# Exploring substitutions in a minibinder against a Holliday junction resolvase

The target is a Holliday junction resolvase from Succinivibrionaceae, or possibly one domain of it.

Target sequence: MVLIDLTLPPSANQRLIPYVINMTRRIIGIKDSPKYREWMEFEARKIKNEIQAPYAEPVYVYMEITFPDRRKRDLDNMAKPVCDVLKLAGIYDDDSLIEFLICRRLSPDKKLAGIRVGVWAVDEHNPLKEWSLENAD

Starting minibinder: GYILITMEFVLKGKIIIAKISADKKISKKQLENALEFFIKFNKSLNGYVYEVEDLKEISPNEYDVILKLKAKLKKKR

Co-folded model of the target and the binder:
């Protein structure tokens, strides 16, 4: 199991920019913006030193998202940035290993804004399965 | 390739009221696995067994679920 805290990514409209692939043939591509690339690399570097080996088996991904305010924001806009960071950090080799990804919105909080991410193997179950009764009331 | 599942829930005593949305159609098995995983990840909910009291499909790929506390899990030997 891997537990990770990330800062919020750049807004969705700041993640992609156009670029010229071939000026003569007028071919335009889309690439990650410098701001988005920098965010991904920064966050991936922070967690890369904490992993030993990538998952090579199906995984679940769970995210808890705290936005800084109550502005309307789609939760699904956070899934791709998180997956990009996890892949760049080497948590898994390919997004195809994700069985499902769960997103949950928490109450807004300016100081606690960010994303808490959990990753574990489908067969690993909940890592608290062995410790499920630490709160044994 | 993955199924994106969005969950929101409210805990009211021994009852969990959850709203679940997916970007693709999911099987009953996948829904059950997602709920089990969600409960086990949350500190306030793990260590308990919940039973589905009600499961209502609101629209394509959207569910309202009511879970009720049935038991407290015992420590493994």
């Amino acid at each position: 199991m891997v537990l990770i805290d990330l800062t919020l990514p750049p807004s969705a409209n700041q993640r992609l920019i156009p670029y010229v692939i071939n000026m003569t043939r007028r071919i335009i591509g889309i690439k990650d913006s410098p701001k988005y690339r920098e965010w991904m690399e920064f966050e991936a570097r922070k967690i890369k030193n904490e992993i030993q080996a990538p998952y090579a088996e199906p995984v679940y991904v769970y995210m808890e998202i705290t936005f800084p305010d109550r502005r309307k924001r789609d939760l699904d806009n956070m899934a791709k940035p998180v997956c990009d960071v996890l892949k760049l950090a080497g948590i898994y080799d390919d997004d195809s290993l994700i069985e499902f990804l769960i997103c949950r919105r928490l109450s807004p909080d300016k100081k606690l804004a960010g994303i808490r991410v959990g990753v574990w193997a489908v067969d690993e179950h909940n890592p608290l399965k062995e410790w499920s009764l630490e709160n044994a009331d | 390739g993955y199924i994106l599942i969005t969950m929101e829930f409210v805990l009211k005593g021994k009852i969990i009221i959850a709203k679940i949305s997916a970007d693709k159609k999911i099987s009953k098995k996948q829904l059950e696995n997602a709920l089990e995983f969600f409960i086990k990840f949350n500190k306030s909910l793990n260590g308990y067994v919940y039973e589905v009291e009600d499961l209502k499909e609101i629209s394509p790929n959207e569910y309202d679920v009511i879970l009720k506390l049935k038991a407290k899990l015992k420590k493994k030997r």

All structures here are computed rather than measured, so every effect on binding is a prediction.

## 1. Binder position 6

The predicted outcome of tryptophan in place of Thr6 is a loss of binding. Thr6, on the binder's first strand, rests against Leu75 in a target helix. With tryptophan, no reliable complex emerges, perhaps because its rings are too bulky for that space. The starting sequence remains the working design.

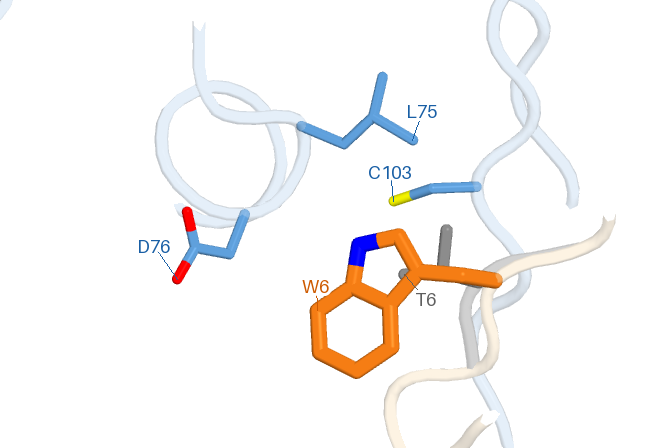
Tryptophan in place of Thr6 near target Leu75, Asp76 and Cys103, with the old side chain gray, the new one orange and target residues blue. These views use one predicted model apiece and draw its polar contacts as dashes; the discussion ignores those that don't recur across predictions.

## 2. Binder position 44

The variant with glutamate in place of Ser44 is predicted to bind better. Serine, in the binder's first helix, has no lasting target contact, whereas the longer, negative glutamate forms a salt bridge with target Arg104, a plausible source of the gain. Binder Ile3 also adds a backbone hydrogen bond to target Glu99, though binder Thr6 leaves target Leu75. Glu44 joins the working design.

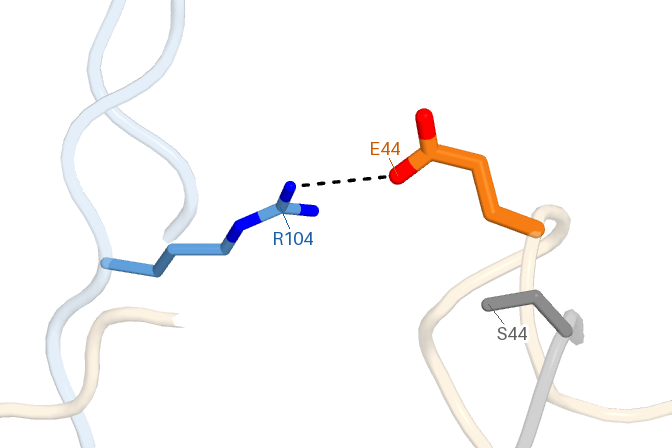
Glutamate in place of Ser44, with target Arg104.

## 3. Binder position 45

With lysine in place of Leu45, the binder is expected to lose affinity. This helix leucine has no stable partner on the target, while lysine brings a positive charge close to target Arg116. Repulsion may explain the loss, along with the disappearance of hydrogen bonds from binder Asn42 to target Tyr62 and Arg104. Leu45 stays.

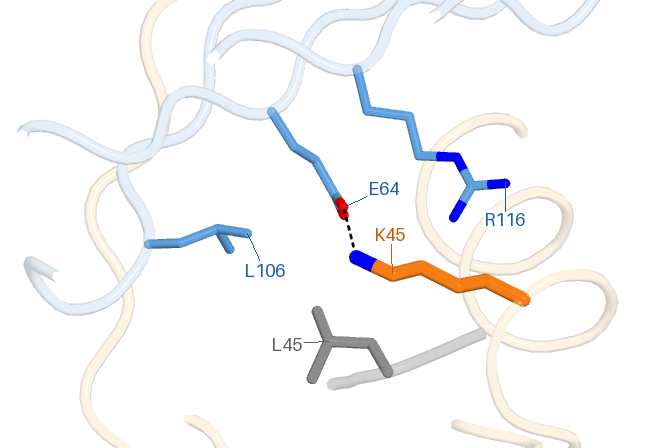
Lysine in place of Leu45 near target Glu64, Leu106 and Arg116, with the old binder overlaid on the new pose.

## 4. Binder positions 7, 21 and 46

Tyrosine in place of Met7, leucine in place of Ser21 and phenylalanine in place of Asn46 together bring a large predicted loss. Met7, on the first strand, lies against target Ile102 and makes a backbone hydrogen bond with target Cys103. Ser21, on the second strand, has no regular contact, and the loop residue Asn46 only grazes target Trp131. The variant has no dependable pose, and no single substitution can be blamed from this result. None is kept.

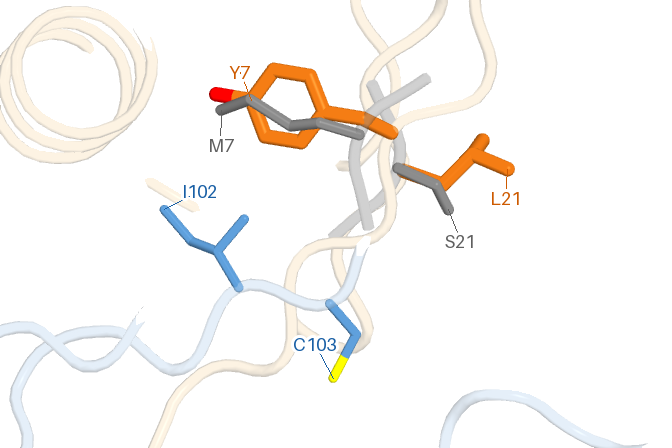
Tyrosine in place of Met7 and leucine in place of Ser21, with target Ile102 and Cys103.

## 5. Binder position 7

The variant with only tyrosine in place of Met7 is predicted to bind far worse. Methionine's contacts with target Ile102 and Cys103 give way to an uncertain pose. A rigid ring may not fit these surroundings as flexible methionine does, and this substitution could suffice to explain the previous loss. Met7 stays.

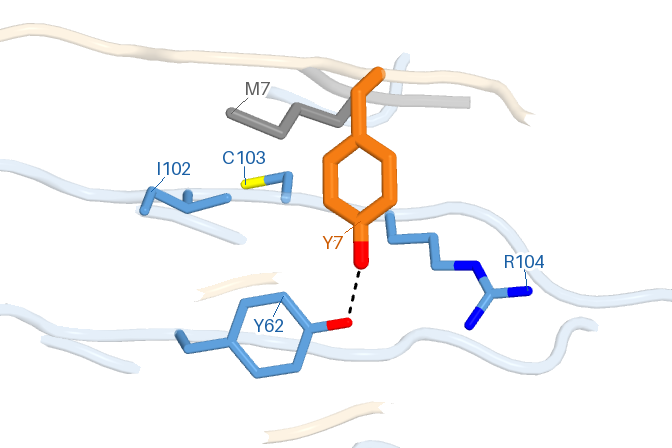
Tyrosine in place of Met7, with target Tyr62, Ile102, Cys103 and Arg104.

## 6. Binder position 46

Phenylalanine in place of Asn46, on its own, is predicted to lower affinity. The small polar loop residue brushes target Trp131, but the aromatic replacement yields no trustworthy complex. So light a contact does not explain the loss. The working design keeps Asn46.

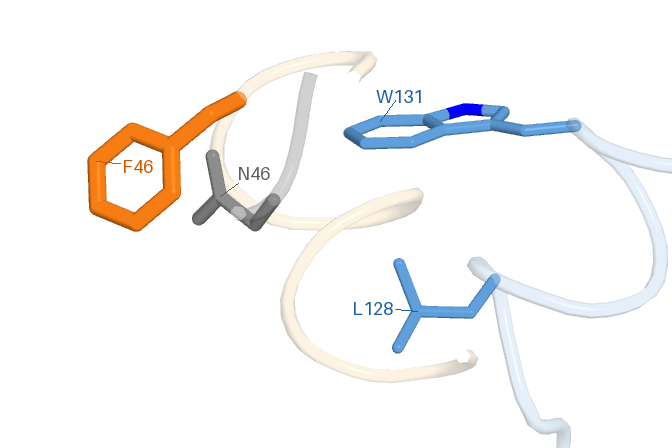
Phenylalanine in place of Asn46 near target Leu128 and Trp131, with the variant overlaid on the earlier design's pose.

## 7. Binder position 41

The modeled outcome of alanine in place of Phe41 is improved binding. From the first helix, phenylalanine touches target Leu3, Tyr62 and Trp120. Alanine gives up Leu3 but still meets both aromatic residues. The phenyl ring may be larger than suits this hydrophobic patch, so that removing it lets the helix sit more comfortably. Ala41 is carried forward.

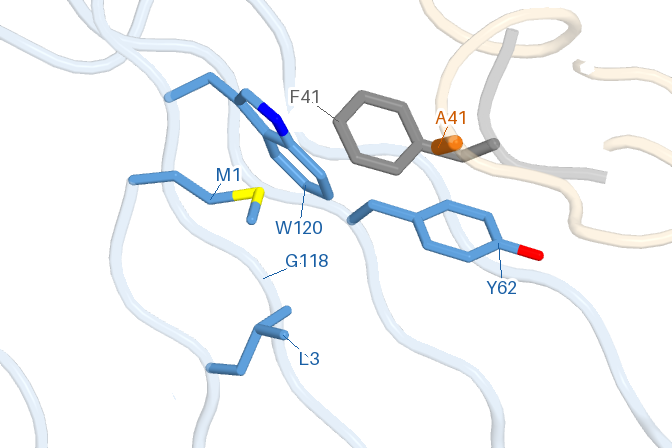
Alanine in place of Phe41, with target Met1, Leu3, Tyr62, Gly118 and Trp120.

## 8. Binder position 49

The variant with isoleucine in place of Val49 is expected to bind about equally well. Valine, on the third strand, has no persistent target contact, while the slightly longer isoleucine reaches target Leu133. This added hydrophobic contact brings no clear benefit, so Val49 stays.

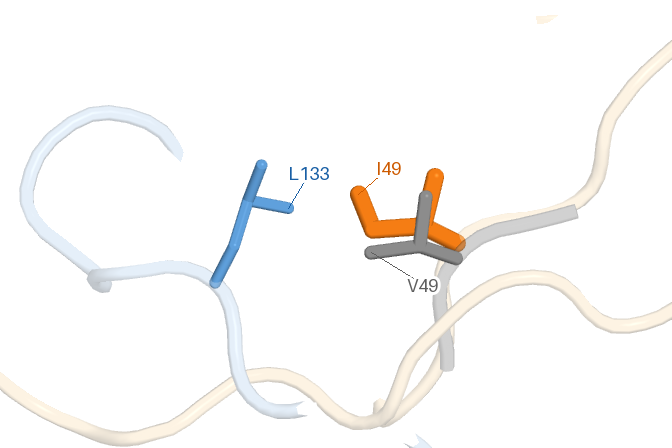
Isoleucine in place of Val49 near target Leu133, with the old binder overlaid on the new pose.

## 9. Binder positions 7, 15 and 45

With tyrosine in place of Met7, threonine in place of Ile15 and lysine in place of Leu45, predicted affinity falls sharply. Of the original residues, only Met7 holds the target consistently, at Ile102 and Cys103; Ile15 is on the second strand. No credible pose remains. Tyr7 and Lys45 have each been unfavorable before, so little can be learned about Thr15. The set is discarded.

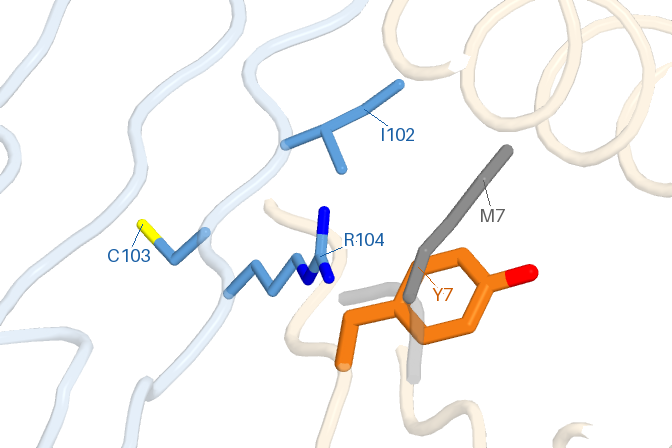
Tyrosine in place of Met7, with target Ile102, Cys103 and Arg104.

## 10. Binder position 7

Tyrosine in place of Met7, now as the only change to the Ala41 design, gives a large predicted loss. Again, a complex with methionine against target Ile102 is replaced by one that cannot be placed reliably. Shrinking binder residue 41 is evidently not enough to accommodate the ring. Met7 stays.

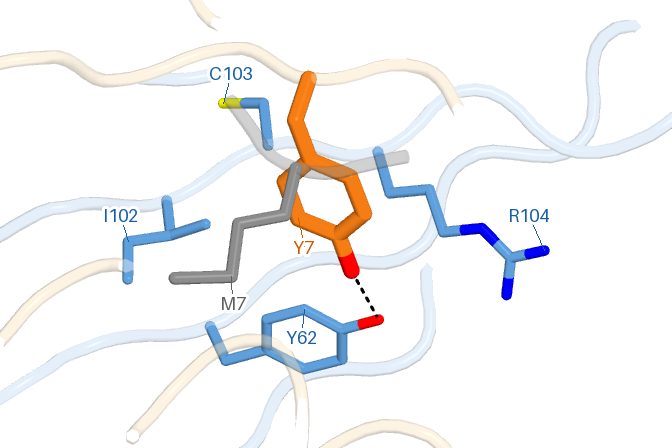
Tyrosine in place of Met7, with target Tyr62, Ile102, Cys103 and Arg104.

## 11. Binder position 36

The variant with arginine in place of Glu36 is predicted to bind about as well as the working design. The helix glutamate skims target Asn126, Leu128 and Trp131, and arginine's long side chain settles against the last two. Binder Lys28 also gains a salt bridge with target Asp137. These additions near the target's C-terminus appear to count for little, and Glu36 is retained.

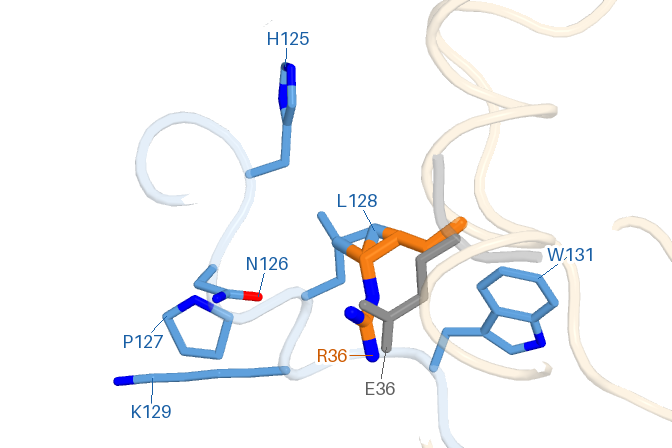
Arginine in place of Glu36, with target His125, Asn126, Pro127, Leu128, Lys129 and Trp131.

## 12. Binder positions 32, 35 and 49

Methionine in place of Glu32, aspartate in place of Leu35 and threonine in place of Val49 are together expected to reduce affinity. Both original helix residues lean on target Leu133, and neither replacement does, while Thr49 only just reaches it. The salt bridge from binder Glu44 to target Arg104 also disappears. Charged aspartate is a poor partner for leucine, but its share of the loss cannot be separated. All are dropped.

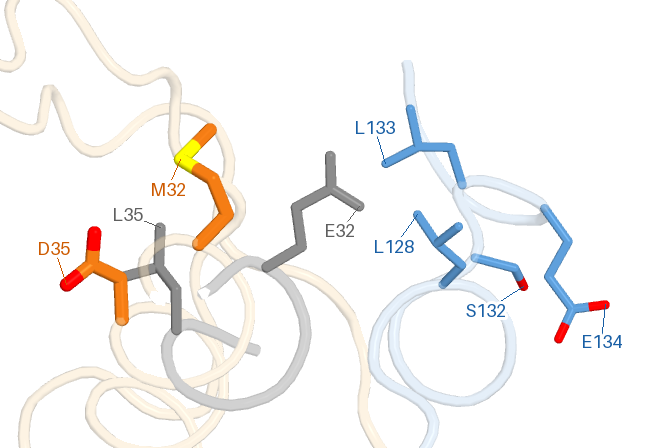
Methionine in place of Glu32 and aspartate in place of Leu35, with target Leu128, Ser132, Leu133 and Glu134.

## 13. Binder position 38

The computed outcome of leucine in place of Phe38 is weaker binding. The helix phenylalanine spans target Tyr62, Ile102 and Arg104, whereas leucine reaches only Tyr62. The binder shifts, and its Glu44 loses the salt bridge to target Arg104. The broad ring seems to steady this arrangement, and Phe38 stays.

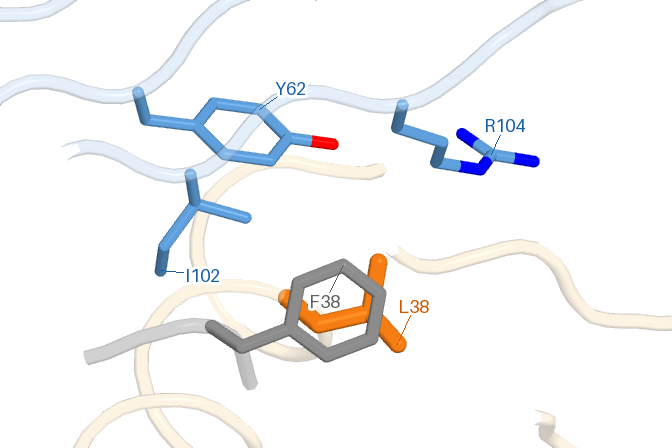
Leucine in place of Phe38, with target Tyr62, Ile102 and Arg104.

## 14. Binder positions 7, 22 and 41

The variant with tyrosine in place of Met7, asparagine in place of Ala22 and leucine in place of Ala41 is predicted to bind far better. The binder shifts on the target. Tyr7 keeps methionine's contacts, adds packing against target Cys103 and Arg104, and extends the strand pairing with a backbone hydrogen bond to target Arg105. Leu41 meets target Ile102 and Trp120, where alanine met Tyr62 and Trp120. Loop position 22 has no steady contact before or after.

Tyrosine alone was unfavorable alongside either Phe41 or Ala41, so its fit appears to depend on context. Leu41 may support a pose that has room for the ring, but no variant separates its effect from that of Asn22. All three substitutions enter the working design.

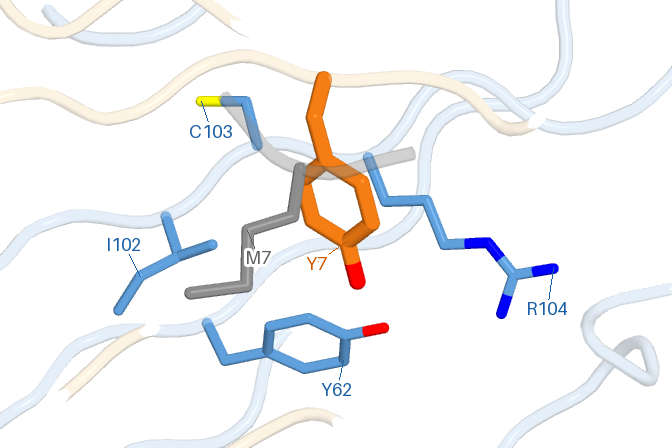
Tyrosine in place of Met7, with target Tyr62, Ile102, Cys103 and Arg104.

## 15. Binder position 9

With valine in place of Phe9, the binder is predicted to gain affinity. This first-strand phenylalanine touches target Arg104 and Ala136; valine retains only Arg104. A salt bridge from binder Glu8 to target Arg105 is also lost, so the contacts do not explain the gain. Valine's preference for β-strands may contribute. Val9 is kept.

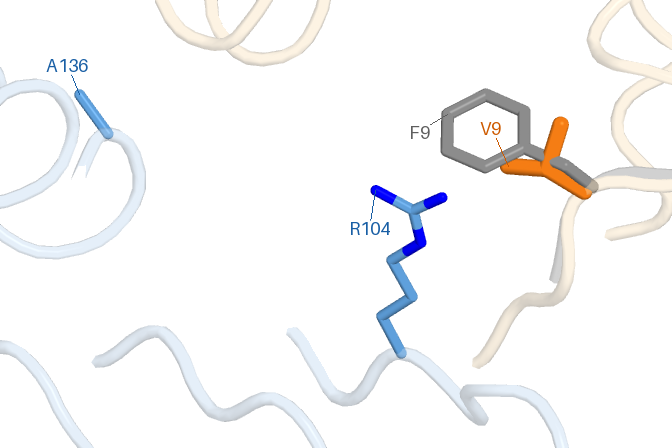
Valine in place of Phe9, with target Arg104 and Ala136.

## 16. Binder position 19

The predicted outcome of tyrosine in place of Lys19 is a large loss of binding. From the second strand, lysine forms a salt bridge with Asp76 in a target helix. Neutral, bulky tyrosine cannot supply that charge, which may be why no convincing pose is found. Lys19 stays.

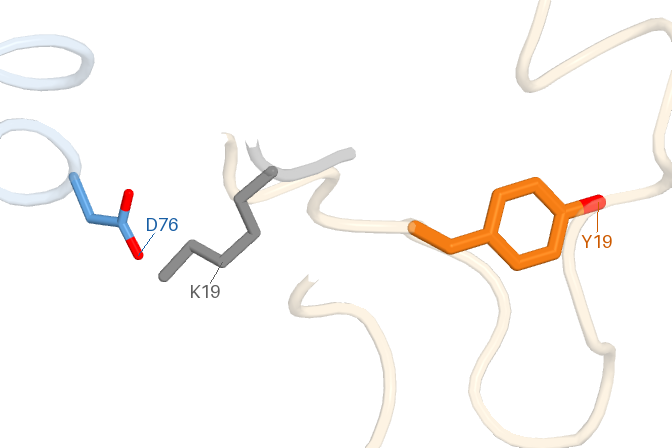
Tyrosine in place of Lys19 near target Asp76, with the variant overlaid on the earlier design's pose.

## The resulting design

The best design overall is variant 15, which carries Tyr7, Val9, Asn22, Leu41 and Glu44. Its interface is modeled with confidence, and it is predicted to bind far better than the starting minibinder.

Final sequence: GYILITYEVVLKGKIIIAKISNDKKISKKQLENALEFFIKLNKELNGYVYEVEDLKEISPNEYDVILKLKAKLKKKR

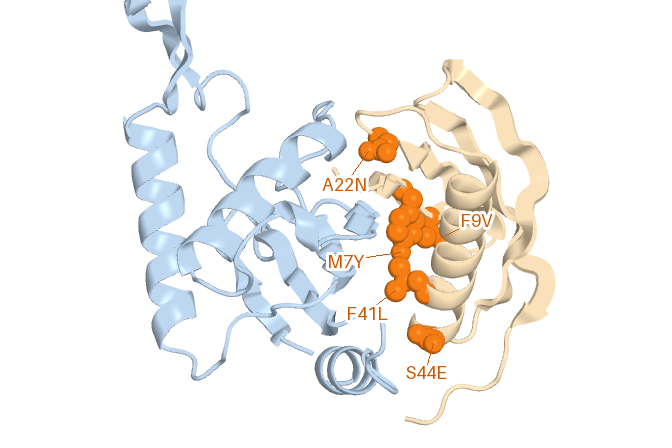
The whole final complex, with the target pale blue, the binder pale orange and side chains that differ from the start as orange spheres.

## What this target wants from a binder

The predictions favor a binder strand that pairs with the target's backbone from Glu99 to Arg105, through binder Ile3, Ile5 and Tyr7. Compact side chains suit binder positions 6 and 9, with threonine against target Leu75 and valine against target Arg104. A positive charge at binder position 19 complements target Asp76.

They also favor a hydrophobic helix face, with binder Ala34, Phe37, Leu41 and Leu45 covering target Tyr60, Tyr62, Phe100, Ile102 and Trp120. Binder position 41 does better with less bulk than phenylalanine, while position 38 preferred phenylalanine to leucine when tested. Glutamate is favored over serine at binder position 44, although in the final pose it rests on target Leu128 and its earlier salt bridge is absent.

The models argue against tryptophan at binder position 6, tyrosine at 19, lysine at 45 and phenylalanine at 46, and show little reward for extra contacts near the target's C-terminus. Tyrosine at binder position 7 is favored only in company, here with Leu41 and Asn22.